The target is an addiction module antidote protein, the antitoxin half of a toxin–antitoxin pair, from Cyanophyceae. The site is a mostly helical surface where nonpolar side chains lie among many acidic ones.

Target sequence: MSKKLRNHDEVVFEQLLNPEMAKAYLDVALEEYEQDGDLGFFLEALRNVVEARSGMTSLAEKTGLNRQNLYRVLSPEGNPELRTISLILHHLGYRLSVQPIQS

The design is a 79-residue minibinder that meets this site with two helices.

Starting sequence: DRRRRRRREESEEESGGESSEEEIMEKLIKVFRLYMIGHRYIRRAAKEAKNEEEAEEAEEMLKELAEAFEMMLEMVLNQ

Here is the predicted structure of the unmutated complex.
């Protein structure tokens, strides 16, 4: 039997187990945010990486936030402080950096 | 932005046979990035569909994108 076509979430989650793929996923979300200002897309992407890699329970323990706060922060309507985003990224093994704009 | 991504990939091009795994990973990343960008674009088109025909067309495009992505992943991994 050939494998059934996976839905989008299944396709994404499988790839996010690899740190380089997870980085690419977040990079795309940030590039899209730069184009249209859709912070919710980036927050959803960040939540997906957390869920695929460490889980919300581990993140809550490391950041000192409860799970309810984490779901609120990473919801499409969330507006987390930069400090919060940095803590989540560090938990995942990433850090913020700046890149020059070419033009 | 496309030029910056392409330049980074080109600058990582040379190493011995052991680096073929790095080249495979670079290809997987390119395929995944194209999938994510395409999916987002098509999902927007689906949300903006004016009638059932356009919505069905967008859903068909999403299916085709997922199939293309799976095929490309298999091709890259099996080279």
């Amino acid at each position: 039997m050939s494998k059934k076509l996976r839905n989008h979430d299944e396709v994404v989650f499988e790839q996010l187990l690899n740190p380089e793929m997870a980085k690419a996923y977040l990079d795309v979300a940030l590039e899209e945010y730069e184009q249209d200002g859709d912070l919710g897309f980036f927050l959803e992407a960040l939540r997906n990486v957390v869920e695929a890699r460490s889980g919300m329970t581990s993140l809550a323990e490391k950041t000192g936030l409860n799970r309810q706060n984490l779901y609120r922060v990473l919801s499409p309507e969330g507006n987390p402080e930069l400090r919060t985003i940095s803590l989540i990224l560090h938990h995942l093994g990433y850090r913020l950096s700046v890149q020059p704009i070419q033009s | 932005d496309r030029r910056r991504r392409r330049r980074r990939e080109e600058s990582e091009e040379e190493s011995g046979g052991e680096s073929s795994e790095e080249e495979i990973m670079e290809k997987l990343i390119k395929v995944f990035r194209l999938y994510m960008i395409g999916h987002r674009y098509i999902r927007r088109a689906a949300k903006e569909a004016k009638n059932e025909e356009e919505a069905e067309e967008a859903e068909e495009m999403l299916k085709e994108l997922a199939e293309a992505f799976e095929m490309m992943l298999e091709m890259v991994l099996n080279q």

Every structure and outcome here reflects how a computer model sees the interface, and none comes from a laboratory measurement. Each candidate makes swaps in the binder and is compared with the current lead, the best design so far.

## R33Y and R40K

What happens when R33Y and R40K replace two arginines on the first helix? Computed binding goes down. Binder Tyr33 still touches target Val28 but cannot keep the salt bridge to Glu31. Binder Lys40 pairs with target Glu32 and Asp36, whereas arginine also reaches Asp38. Lost charge pairing is a plausible cause, though the pose also shifts and neither swap is tested alone.

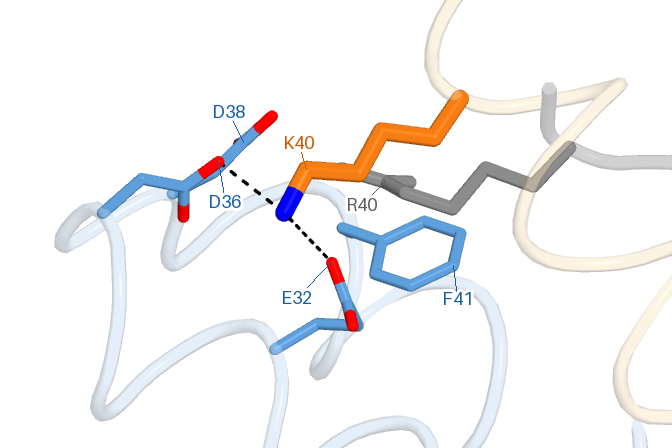
R40K beside target Glu32, Asp36, Asp38 and Phe41, with the old side chain gray, the new one orange and target residues blue. Dashes in these pictures mark polar contacts in a single prediction; the description keeps to bonds found in a majority of the models.

## I29K and K63L

Suppose I29K adds a lysine to the first helix while K63L removes one from the second? Computed binding goes up, and this candidate becomes the current lead. Binder Ile29 only grazes the target, but Lys29 lies against target Ala24 and Val28 and forms a salt bridge with Glu31. Lysine suits such a spot, having a nonpolar stem and a charged tip. Binder position 63 moves from target Leu5 to His8 as the pose changes, so the credit cannot be divided.

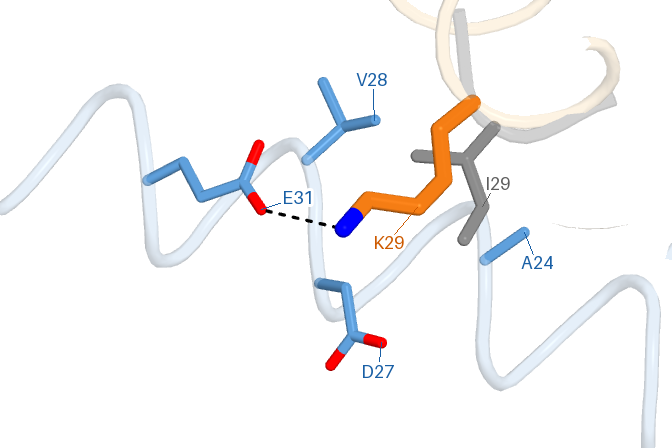
I29K near target Ala24, Asp27, Val28 and Glu31, with the old binder laid onto the new pose.

## R40M and R43S

How does the first helix respond to the uncharged side chains of R40M and R43S? Computed binding goes down. Binder Met40 stays against target Phe41 but gives up the salt bridges to Asp36 and Asp38, while binder Ser43 loses the one to target Glu44. This acidic patch appears to favor positive partners.

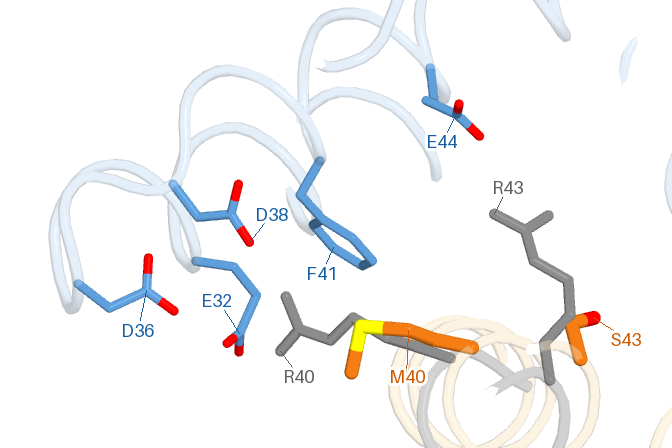
R40M and R43S with target Glu32, Asp36, Asp38, Phe41 and Glu44.

## K29L and I37N

What follows from K29L and I37N, both on the first helix? Computed binding goes down sharply. Binder Leu29 rests on target Met21 and Ala24, leaving Val28 and the Glu31 salt bridge behind. Binder Asn37 loses isoleucine's contact with target Glu32. The binder also repositions, and its Arg33 no longer pairs with that glutamate, so several losses may add together.

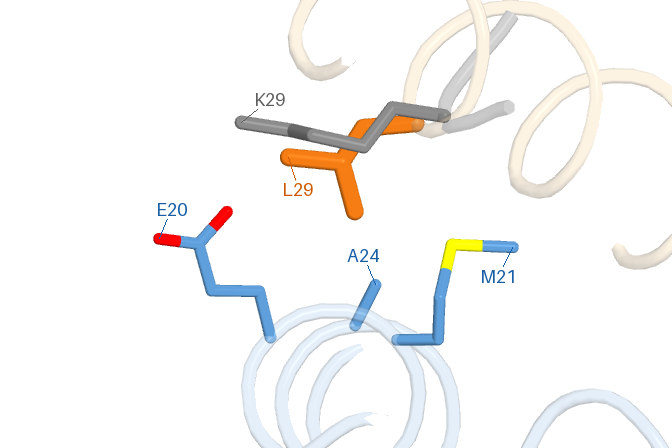
K29L near target Glu20, Met21 and Ala24, with the old binder overlaid on the new pose.

## M36Y

What does an aromatic ring do on the first helix when M36Y comes alone? It sends computed binding down. Binder Met36 nestles among target Tyr25, Val28, Ala29 and Phe41. Tyrosine keeps these neighbors, adds Glu32 and hydrogen-bonds to the Phe41 backbone, yet binder Met25, Lys29 and His39 each lose a contact. The rigid ring may fit only at the expense of the surrounding interface.

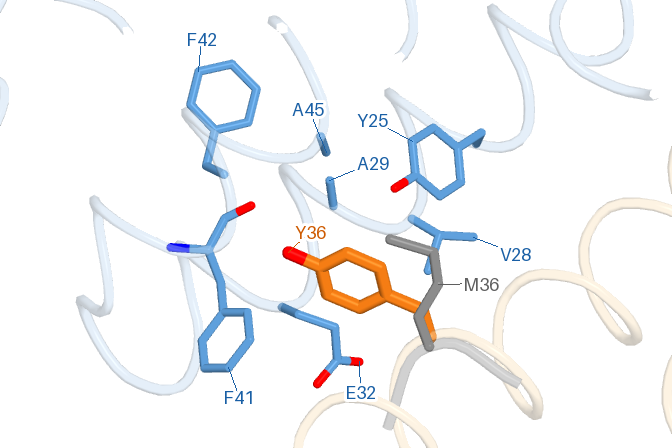
M36Y among target Tyr25, Val28, Ala29, Glu32 and Phe41.

## L63S and E70D

And if L63S and E70D shorten two side chains on the second helix? Computed binding holds about level, and the current lead stays. Binder Ser63 only brushes target His8, where leucine sits snugly, while binder Asp70 preserves the contact with target Val11. Neither longer side chain seems essential.

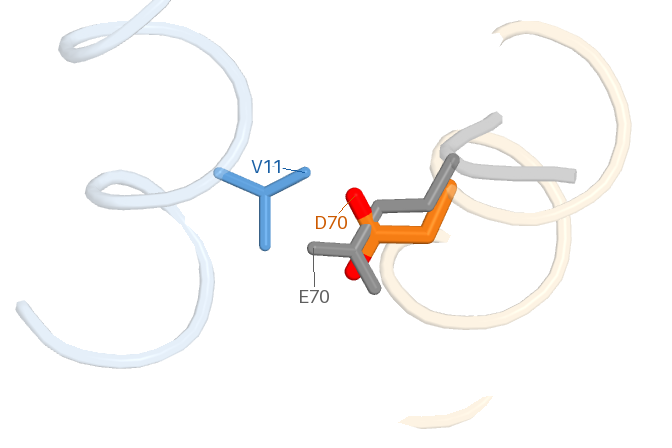
E70D next to target Val11.

## L62M and F69W

Where do L62M and F69W, also on the second helix, take the design? Computed binding goes down a long way. Binder Met62 meets target His8, as leucine does. Binder Phe69 spans target Val11, Val12 and Gln15, but Trp69 loses Val11, and contacts along the first helix rearrange. The larger ring may be hard to accommodate, although the paired swap leaves that uncertain.

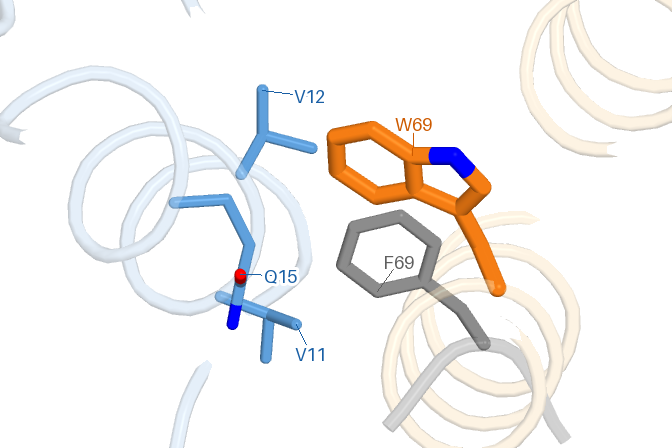
F69W with target Val11, Val12 and Gln15.

## R33H and L62Y

What comes of adding a ring to each helix with R33H and L62Y? Computed binding goes down steeply. Binder Arg33 forms salt bridges with target Glu31 and Glu32. Histidine, shorter and mostly neutral, keeps the Val28 contact but offers these acids only a hydrogen bond to Glu32. Binder Tyr62 leaves target His8 for Leu5, so either change could contribute.

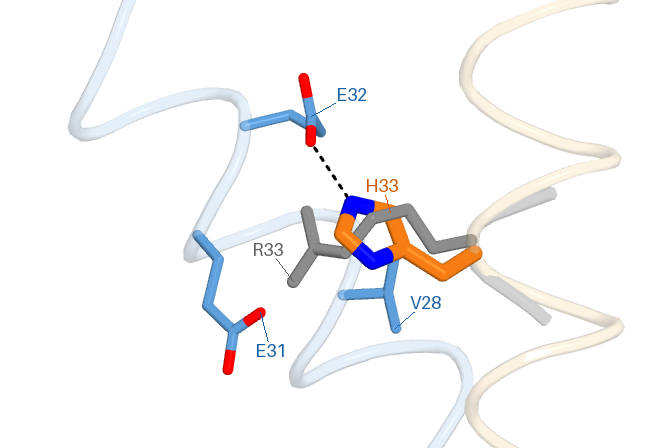
R33H beside target Val28, Glu31 and Glu32.

## F32Y and E59Q

How much do F32Y on the first helix and E59Q on the second matter? Together they take computed binding far down. Binder Tyr32 retains target Ala24 and Tyr25 but loses Met21, and binder Gln59 lets go of target Leu5. One possible reading is that tyrosine's hydroxyl sits poorly in nonpolar surroundings, though this candidate does not isolate it.

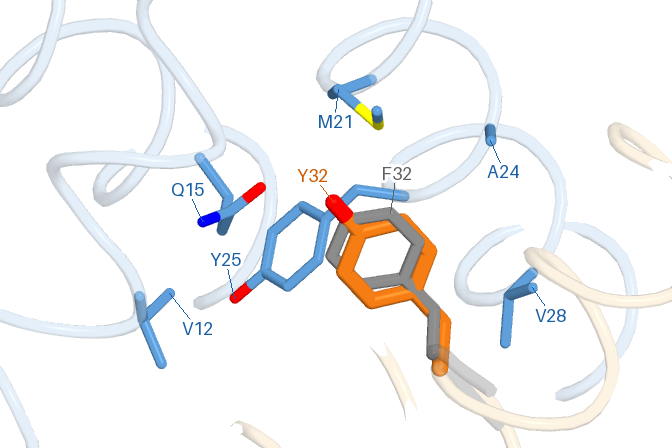
F32Y amid target Val12, Gln15, Met21, Ala24, Tyr25 and Val28.

## R33H and Y35V

What if R33H is paired with Y35V on the same helix? Computed binding goes down. Binder His33 again trades its salt bridges for a hydrogen bond to target Glu32. Binder Val35 lacks both tyrosine's hydrogen bond to the target His8 backbone and its contact with Val12. With both histidine candidates falling behind, arginine looks preferable at binder position 33.

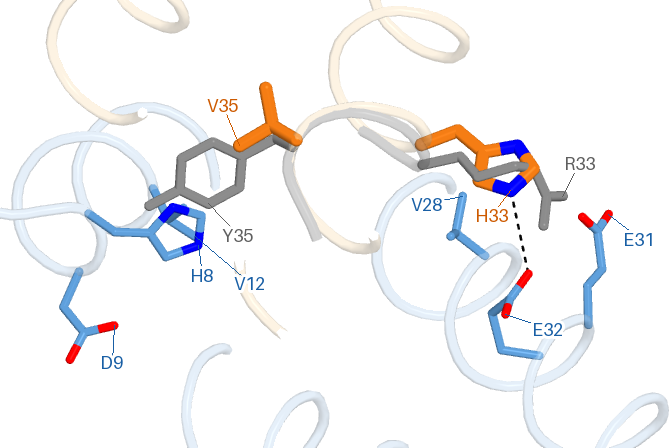
R33H and Y35V with target His8, Val12, Val28, Glu31 and Glu32.

## R40F and R43A

How do the nonpolar swaps R40F and R43A fare on the first helix? Computed binding goes down markedly. Binder Phe40 lies against target Phe41, but arginine already does that while pairing with Asp36 and Asp38. Binder Ala43 has no lasting contact to replace the bridge to target Glu44. Again, nonpolar contact seems a poor substitute for charge here.

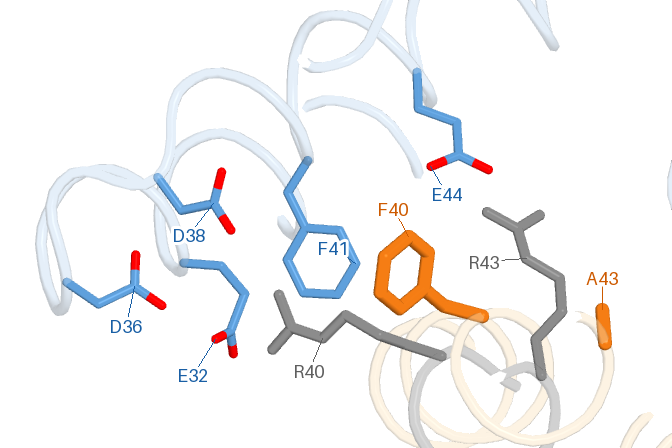
R40F and R43A near target Glu32, Asp36, Asp38, Phe41 and Glu44.

## E59M

What is the effect of E59M alone on the second helix? Computed binding is essentially unchanged, and the swap is not kept. Binder Met59 maintains the contact with target Leu5 and adds Lys4, while binder Ile37 slips off target Glu32. A negative charge at binder position 59 appears dispensable, which casts more suspicion on F32Y in the earlier pair.

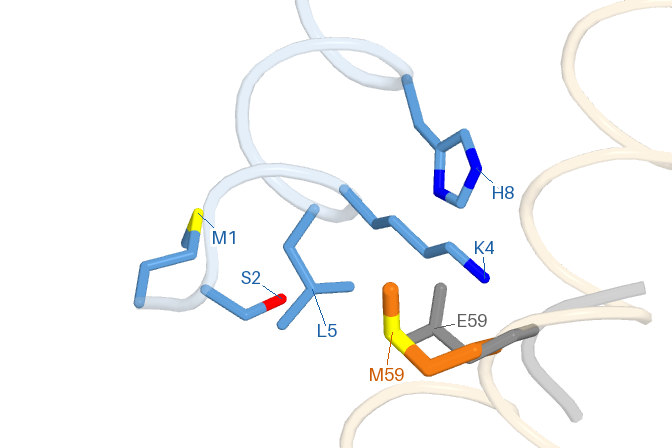
E59M beside target Lys4, Leu5 and His8.

## I24R

What happens when I24R places a positive charge early in the first helix? Computed binding goes up, making this the current lead. Binder Ile24 has no consistent partner, whereas Arg24 reaches target Glu20 and forms a salt bridge. Binder Leu28 now touches that glutamate too. This lone swap earns the credit, probably because it engages an acid at the edge of the site.

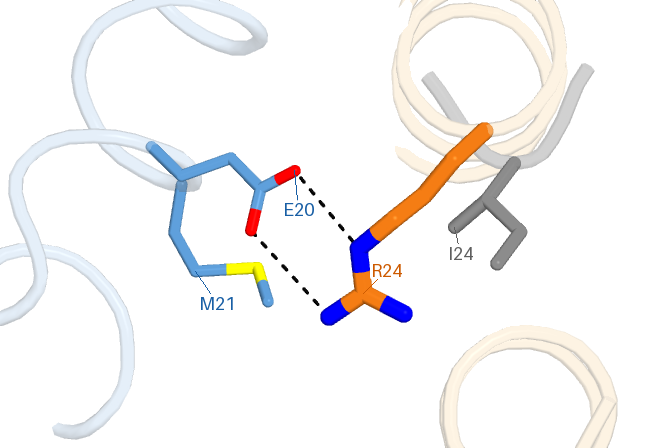
I24R with target Glu20 and Met21.

## M36L and N78S

What about M36L on the first helix, with N78S near the end of the second? Computed binding goes down heavily. Binder Leu36 keeps target Tyr25, Val28 and Phe41 but misses Ala29. Binder position 78 makes no stable contact before or after, so M36L is the likelier cause. Methionine's flexible, unbranched chain may fit this hollow better than either leucine or tyrosine.

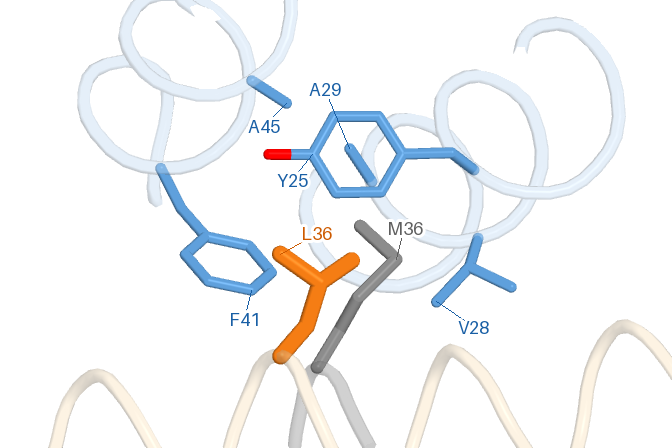
M36L among target Tyr25, Val28, Ala29, Phe41 and Ala45.

## K29E and F69K

Suppose K29E reverses a charge on the first helix and F69K adds one to the second? Computed binding goes down drastically, and the binder can no longer be placed reliably. In the current lead, binder Lys29 pairs with target Glu31 and touches Asp27, and both acids would be expected to repel glutamate. Binder Phe69 covers target Val11 and Val12, an unwelcoming place for a charge. Without a dependable pose, both explanations remain inferences.

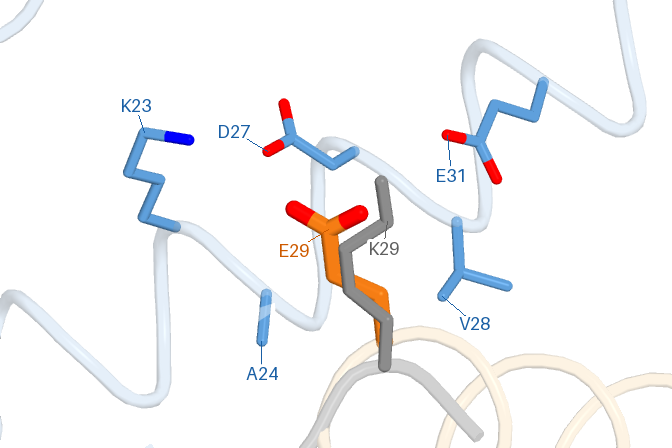
K29E near target Ala24, Asp27, Val28 and Glu31, with the candidate laid onto the earlier design's pose.

## L28E and L63Q

How does the design respond when L28E and L63Q replace a leucine on each helix? Computed binding goes down. Binder Leu28 lies against target Glu20 and Met21. Glutamate keeps the Met21 contact but brings its negative charge close to Glu20. Binder position 63 only skims the target either way, which points toward repulsion as the cause.

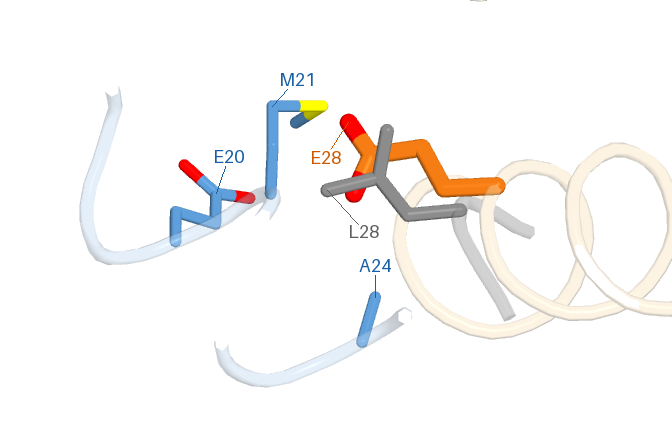
L28E beside target Glu20, Met21 and Ala24.

## L28N and F32L

What do L28N and F32L do, a turn apart on the first helix? Computed binding stays about the same, and neither swap is carried forward. Binder Asn28 keeps target Met21 while losing Glu20, and binder Leu32 meets target Met21, Ala24 and Tyr25, just as phenylalanine does. It seems that binder position 28 tolerates a neutral polar group, and that position 32 can do without a ring.

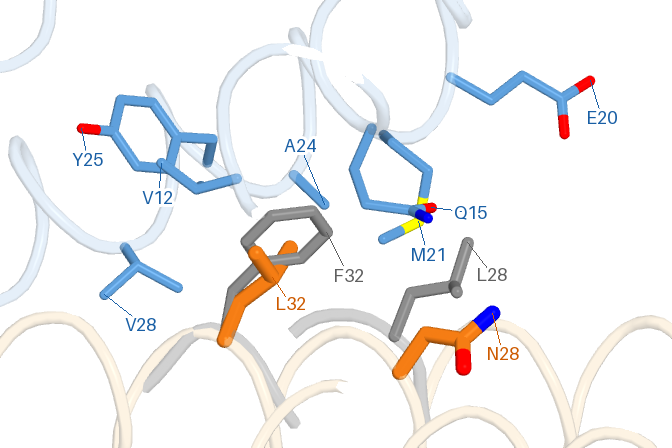
F32L and L28N with target Glu20, Met21, Ala24 and Tyr25.

## I37V and L77V

And if I37V and L77V trim a side chain on each helix? Computed binding goes up, and both swaps are kept. Binder Val37 touches target Glu32 as isoleucine does, while binder Val77 largely withdraws from leucine's contact with target Met21. These contacts do not explain the gain.

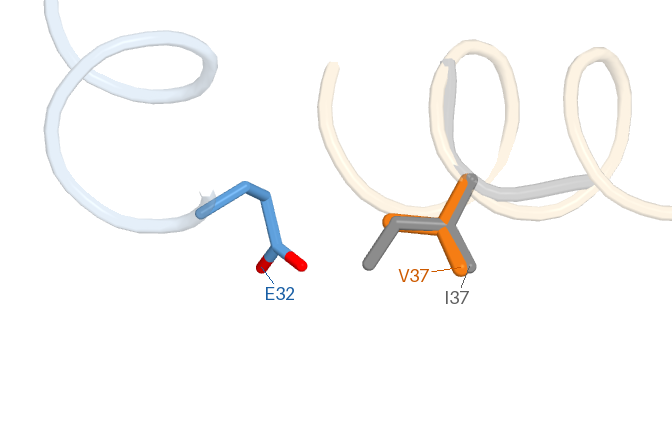
I37V next to target Glu32.

## What the target wants

The best design overall carries I24R, I29K, I37V, K63L and L77V, and its computed binding is far above that of the start.

Final sequence: DRRRRRRREESEEESGGESSEEERMEKLKKVFRLYMVGHRYIRRAAKEAKNEEEAEEAEEMLLELAEAFEMMLEMVVNQ

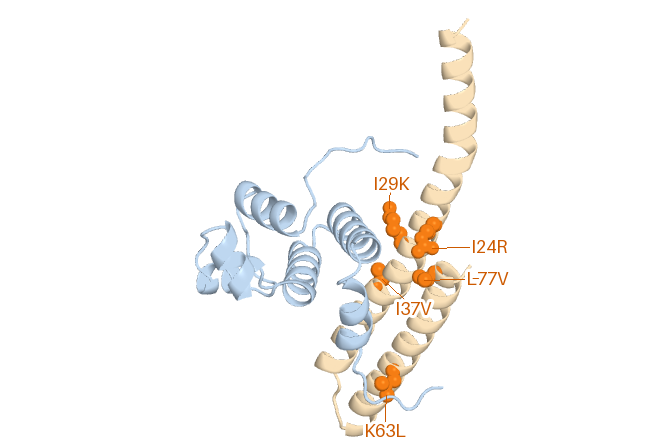
The whole final complex, with the target pale blue, the binder pale orange and side chains that differ from the start as orange spheres.

The predictions favor long, positive side chains along the binder's first helix. Binder Arg24 pairs with target Glu20, Lys29 with target Glu31, and Arg33 with target Glu31 and Glu32. Farther along, binder Arg40, Arg43 and Arg44 meet the target's cluster of Glu32, Asp36, Asp38 and Glu44.

Between these charges, the predictions favor closely fitted nonpolar groups: methionine at binder position 36, and phenylalanine or leucine at 32. Binder Phe69 covers target Val11 and Val12, with binder Tyr35 hydrogen-bonding to the nearby target backbone. Binder positions 59, 63 and 70 appear more forgiving.

The modelled results argue against removing the positive charges, placing acids at binder positions 28 or 29, or enlarging the side chains at 32, 36 and 69. Much of this rests on paired swaps, so the clearest predicted preferences are arginine over isoleucine at binder position 24 and methionine over tyrosine at 36.